Side-chain replacements in a nanobody against an RMI1 OB-fold protein

The target is the RecQ-mediated genome instability protein 1 (RMI1) C-terminal OB-fold domain-containing protein from Strongyloidea.

Target sequence: MDRFLELKIVLLADVLAKRKFWMLPKIVNVMGVCQVRGELTAKHGSWLLHIDVTDESIESQNCIVASQLLEKLLGFSVRQCEVLSREKNMYELSRCKERAMEVMKSFQRLDLVLSMEIHSQKEKLPLIVKVLSLYEALAAC

Starting nanobody, numbered sequentially along the chain: EVQLVESGGGVVQPGGSLRLSCVASRITYDLYVMAWYRQTPGNQRDWLATIYRVGYIRYADSVKGRFTVSRDNAKNTVYLQMNSLRPEDTALYYCRDIRNNYWGQGTLVTVSS

In silico complex, binder last:
């Protein structure tokens, strides 16, 4: 199935070695195994989640999941959770926590294609902006 | 606890072929994303090829066209077919489960004239 080649999956270490020559950030596709580092938190009204990604070229690369992607996956924003907390709606908060656990577990799936925004500054962590299963990624080609 | 066991290494003349096998010690173990590497003394392990559960395969440029990776789900085994071997291919060959970061013990391939 030649659609796999159209995904242009790159080795993460190769991209990280080349980024110092880039004039603008680039989005690349990586296939790897994810391990959630710590827990989902909130900072400045945005979601924060760290994920360590392993591929053939790198044993572990810490990445950040974009808040907009997390809002899409979760189905709720930080602000919505804050409103539920102020209203003391413990039932809905419990459901939000359950959904958050499902989303974090979903990153442990094999067959994920991760679209990462990579910046030329080496101190900036790769930003995961899109996650699809390999099946979903191939269907979108 | 699962062990990956490589086999099929040996001594072969230049131009020859070998097929390496990698099998998990437990038959129920799922070989989702498996890769082959090799290592020469004093060097880091070099990635050679990866086979994904859905059948997609990636090769390093250095072995593309000469090496082929495959899997046999009935035997829970991944293979590395090495053709047109050269002295530079002499190395200890490892399989790796990328998901769990498990490595086999390696199997030695020696290509000598």

All structures and effects on binding described here are computed estimates, and none has been tested by experiment.

1. The first mutant, I57T/I98L, replaces isoleucines in the binder's CDR2 and CDR3 loops. Neither has assignable contacts, since the starting design cannot be placed reliably on the target. The mutant is predicted to associate more readily and becomes the parent sequence. L98 rests against target D55 and E56, while T57 grazes target F4. Leucine may fit this acidic loop better, but the two effects cannot be separated.

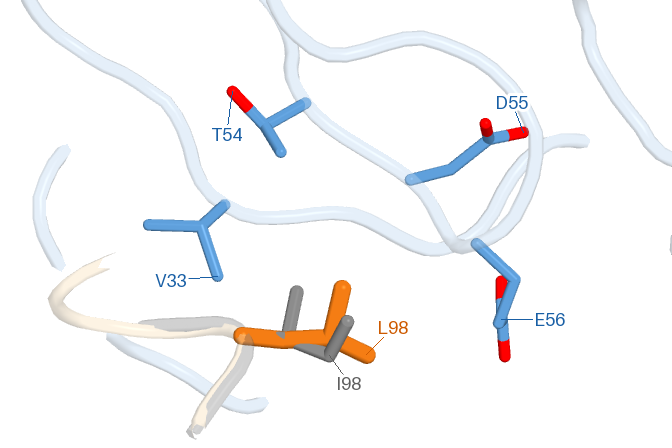
I98L beside target V33, T54, D55 and E56, with the old side chain gray, the new one orange and target residues blue. Dashes in these pictures mark polar contacts in a single prediction; some don't hold up in repeat predictions, and the text doesn't count them.

2. Y52F removes the hydroxyl from a CDR2 tyrosine that lies against target M31. The mutant is expected to bind more weakly than the parent sequence, so Y52 stays. No dependable binding geometry emerges. Because the ring is preserved, the polar tip seems to matter.

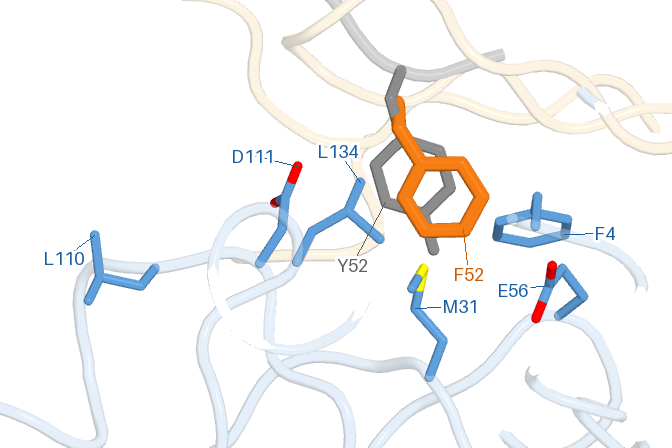
Y52F among target residues including M31, L110 and D111.

3. Y32R/Y56R puts arginines in place of two binder tyrosines: Y32, which contacts target L110, and Y56, which contacts target F4, L134 and L138. The modeled grip is far looser than before, and both are discarded. The mutant has no settled position on the target. Charge probably suits these nonpolar partners poorly, though either replacement could be responsible.

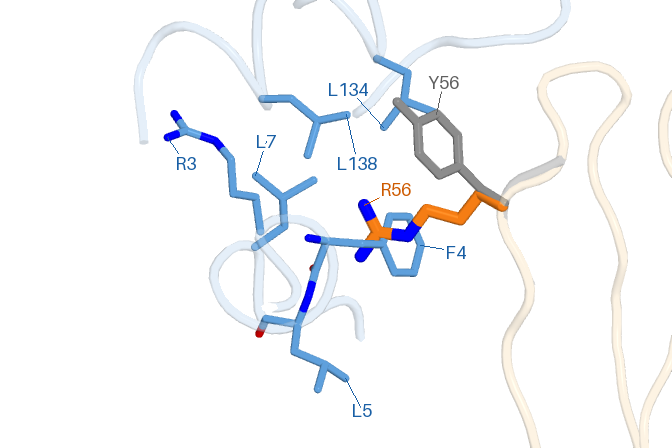
Y56R laid onto the parent's pose, near target F4, L134 and L138.

4. R96N shortens and neutralizes a CDR3 arginine that brushes target T54, D55, E56 and E59. It is a large predicted loss for binding, and R96 is retained. The complex is no longer well defined. Despite its light contacts, the arginine may supply a useful positive charge beside this cluster of carboxylates.

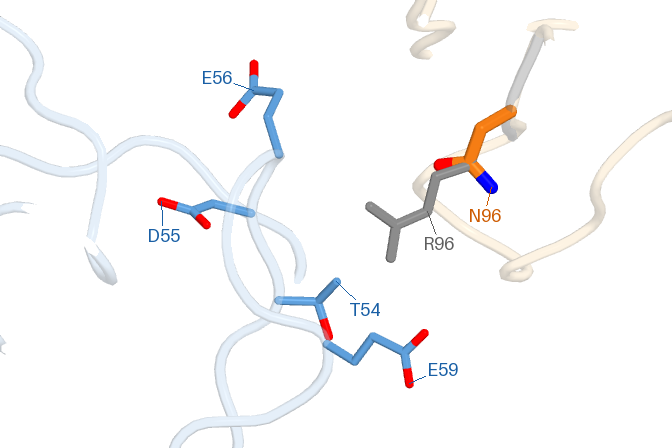
R96N laid onto the parent's pose, near target T54, D55, E56 and E59.

5. T57I/L98V restores isoleucine where the binder skims target F4 and shortens the leucine lying on target D55 and E56. Compared with the parent sequence, the mutant shows a large loss of computed affinity and is dropped. Its placement is uncertain. Valine branches near the backbone, like the original I98, which suggests a preference for leucine's shape, but the return of I57 could equally explain the result.

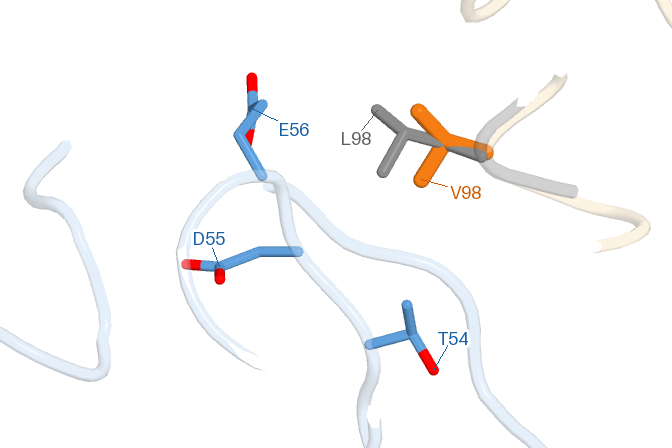
L98V with target T54, D55 and E56.

6. Y56F/R58M alters two CDR2 residues. Y56 meets target F4, L134 and L138, while R58 lies along target F4 and I9 and forms a salt bridge with target E56. The mutant is predicted to associate much less readily, leaving the parent sequence unchanged. It docks unconvincingly. Methionine cannot form the salt bridge, a plausible cause, although the missing tyrosine hydroxyl may also count.

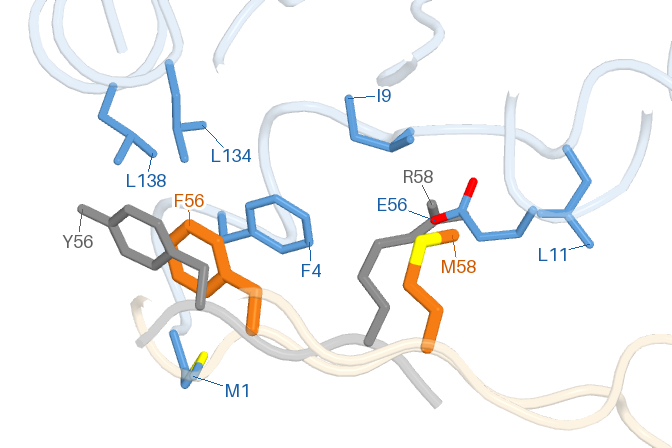
Y56F/R58M among target residues including F4, I9, E56, L134 and L138.

7. Y52R exchanges the binder tyrosine on target M31 for arginine. Stronger binding is expected, and this mutant becomes the parent sequence. R52 keeps the M31 contact and adds a hydrogen bond to the backbone of target L110, while binder N101 settles against target E59. Arginine probably serves both purposes, with its aliphatic stem against methionine and its tip donating the hydrogen bond.

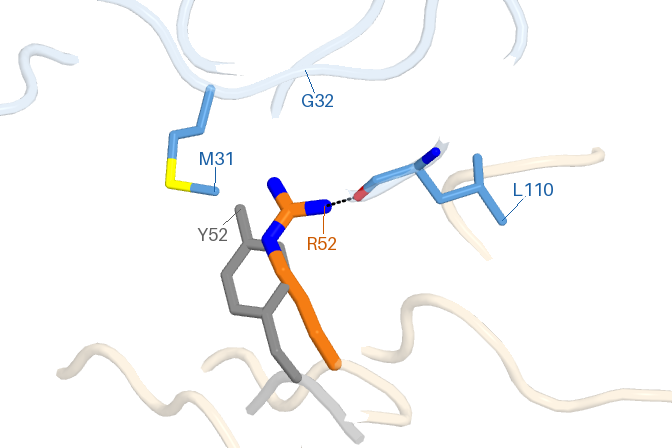
Y52R with target M31, G32 and L110.

8. Y56T substitutes a small polar residue for the binder ring that now contacts target M31 and L134. The predicted grip is looser, so tyrosine stays. T56 touches target F4 instead, and binder R58 also gains contact with F4. Threonine is probably too short to cover the nonpolar surface that the ring reaches.

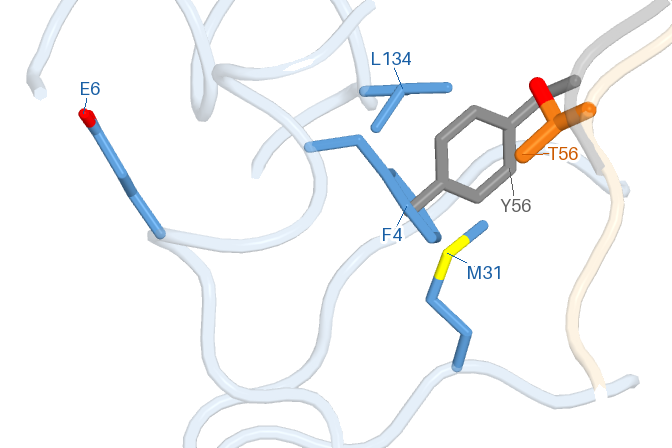
Y56T with target F4, E6, M31 and L134.

9. R52S truncates the binder arginine that spans target M31 and the L110 backbone. The replacement is a large computed loss for binding and is not kept. No reliable complex results. Serine can form hydrogen bonds, so polarity without reach appears insufficient here.

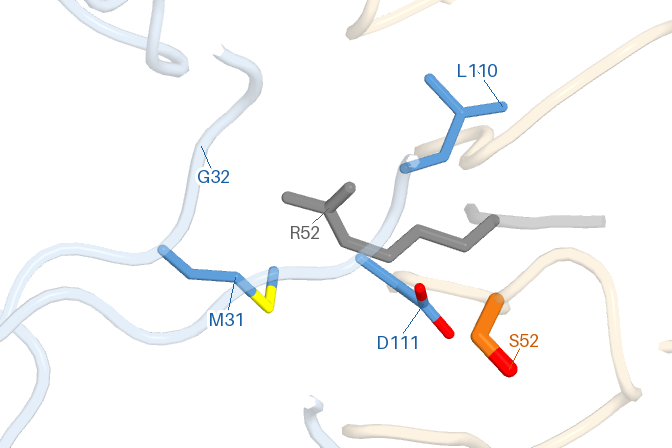
R52S with target M31, G32, L110 and D111.

10. R52L places a purely nonpolar side chain at the same site, next to target M31 and L110. Relative to the parent sequence, predicted affinity falls sharply, and R52 remains. The binding mode is again unresolved. Taken together, the residues tried at position 52 suggest a need for both length and a hydrogen-bonding tip, which arginine and tyrosine share.

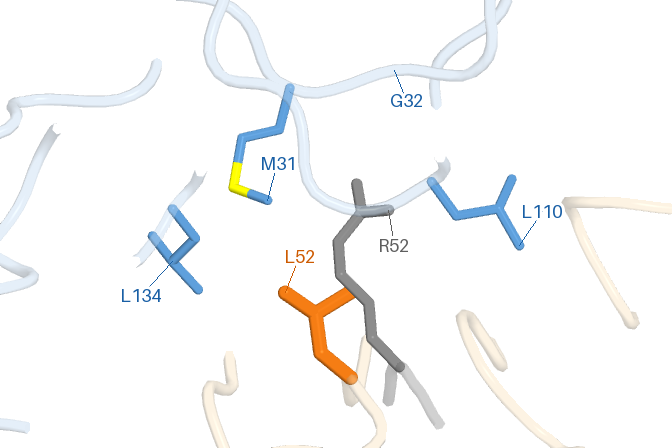
R52L with target M31, G32, L110 and L134.

11. N101T changes a CDR3 asparagine that lies against target E59 and hydrogen-bonds to it. The mutant is predicted to associate less readily and is set aside. T101 only grazes E59, and binder L98 loses its contact with target D55. Binder R96 gains a salt bridge to E59 and binder Y56 reaches target F4, but these apparently do not make up for the losses.

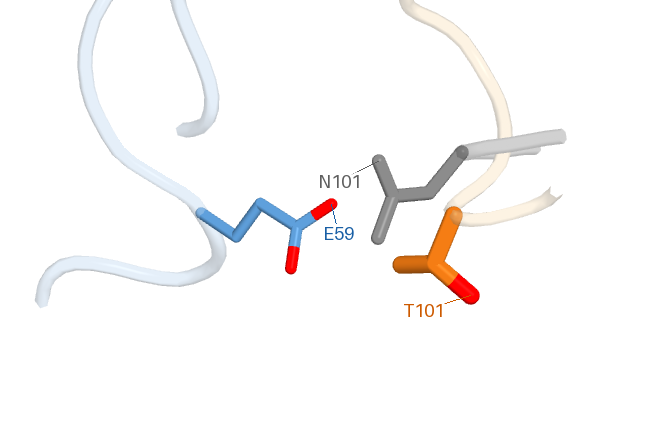
N101T with target E59.

12. R99Y introduces a ring in place of a CDR3 arginine resting on target L110. The mutant is expected to bind far more weakly, so R99 is kept. Y99 still contacts L110 and adds target V33, so the contacts do not explain the decline. Losing a positive charge near an acidic surface is one possibility.

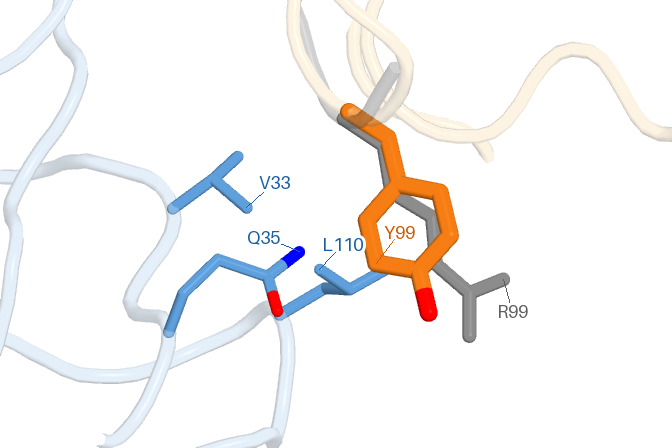
R99Y with target V33, Q35 and L110.

13. T57P replaces a CDR2 threonine that by now has no persistent contact with the target. The modeled grip is tighter than before, and proline enters the parent sequence. P57 meets target M1, and binder Y56 gains target F4. Target D111 acquires a hydrogen bond from binder Y32 and a salt bridge with binder R52. By restricting the backbone, proline may hold the loop in a favorable shape.

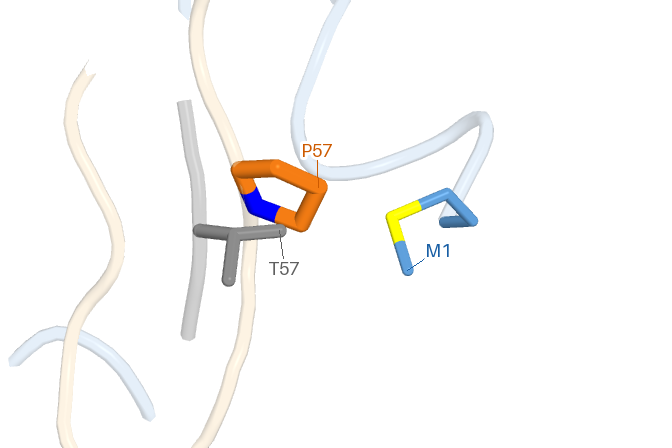
T57P with target M1.

14. V54Q puts a longer, polar side chain where a CDR2 valine lightly touches target D111 and L134. The replacement is roughly binding-neutral in the prediction and is not adopted. Q54 finds no lasting partner, while binder R96 gains a salt bridge with target E59. The valine's marginal contacts seem dispensable.

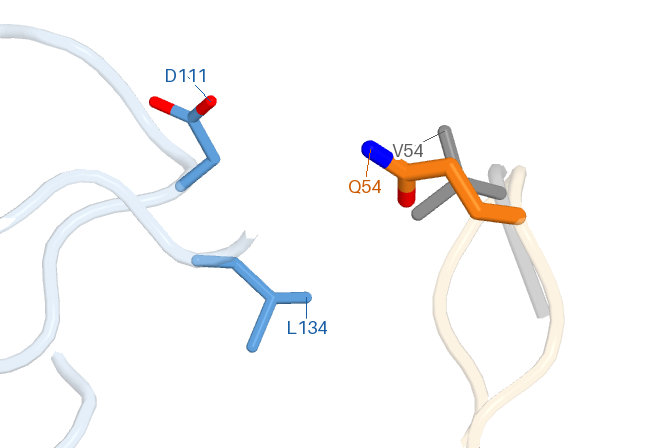
V54Q with target D111 and L134.

15. T50Q/Y56D changes binder T50, which touches and hydrogen-bonds to target E56, and binder Y56, which now covers target M1, F4, L134 and L138. Against the parent sequence, the mutant shows a large loss of predicted affinity and is rejected. It adopts no trustworthy orientation. Aspartate likely suits the nonpolar patch poorly and glutamine may overreach E56, but neither effect is isolated.

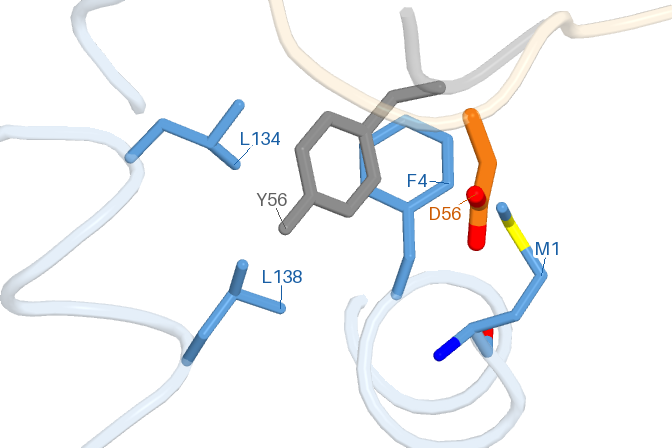
Y56D laid onto the parent's pose, near target M1, F4, L134 and L138.

16. V33I/V54Q enlarges binder V33, a CDR1 residue without a regular target contact, and repeats the replacement beside target D111 and L134. The mutant is predicted to associate more readily, and both replacements join the parent sequence. I33 lightly touches target V33 and L110, while Q54 has no stable partner. Binder R96 again pairs with target E59, but binder Y32 and R52 lose their bonds to target D111. Since V54Q alone is about neutral, the gain probably depends on I33, perhaps through better filling of space.

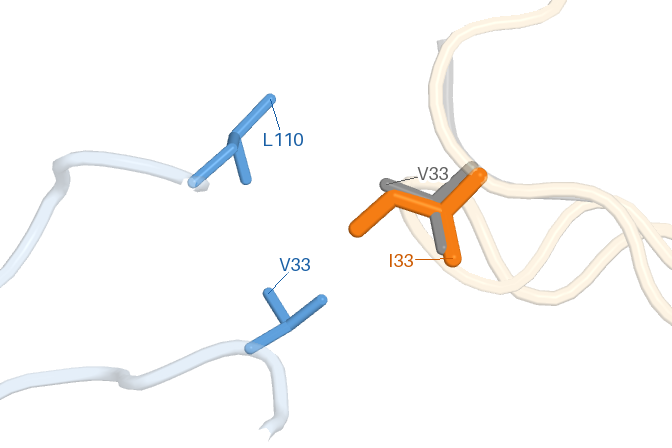
Binder V33I with target V33 and L110.

17. R58Y replaces the binder arginine that lies on target F4 and I9 and pairs with target E56. Weaker binding is expected, and R58 stays. Y58 contacts F4 and E56 and hydrogen-bonds to the latter, but the I9 contact and the salt bridge disappear. A neutral hydroxyl seems an incomplete substitute for the charge.

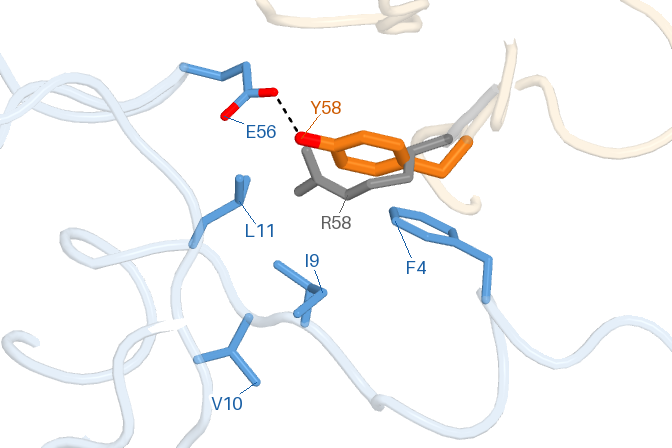
R58Y with target F4, I9, V10, L11 and E56.

The best design overall is mutant 16, which carries V33I/Y52R/V54Q/I57P/I98L relative to the start. It has a confidently modeled interface and is predicted to bind far better than the starting nanobody.

Final sequence: EVQLVESGGGVVQPGGSLRLSCVASRITYDLYIMAWYRQTPGNQRDWLATIRRQGYPRYADSVKGRFTVSRDNAKNTVYLQMNSLRPEDTALYYCRDLRNNYWGQGTLVTVSS

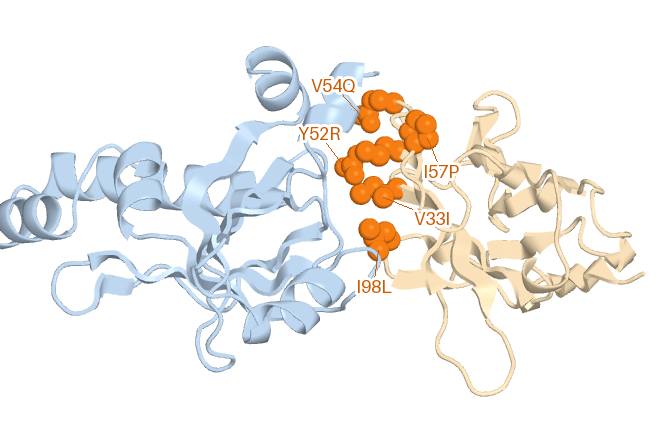
The whole final complex, with the target pale blue, the binder pale orange and side chains that differ from the start as orange spheres.

The predictions favor a binder that meets the target's acidic loop with positive charges and hydrogen-bond donors. Target E56 takes a salt bridge from binder R58, a hydrogen bond from T50 and a backbone hydrogen bond from framework Y37, with binder W47 and L98 alongside. Target E59 pairs with binder R96 and N101.

On the nonpolar surfaces, the models favor tyrosine at binder position 56 against target F4, L134 and L138, and a long donor, preferably arginine, at 52 to reach target M31 and the L110 backbone. Binder Y32 and R99 also lie against L110. Proline at 57 and, probably, isoleucine at 33 help despite modest direct contact.

The changes to avoid, by these predictions, are removing the binder's arginines at 52, 58, 96 or 99, shrinking the ring at 56 and trading the amide at 101 for threonine. Charge at 56 also looks unfavorable, though that evidence comes only from double replacements.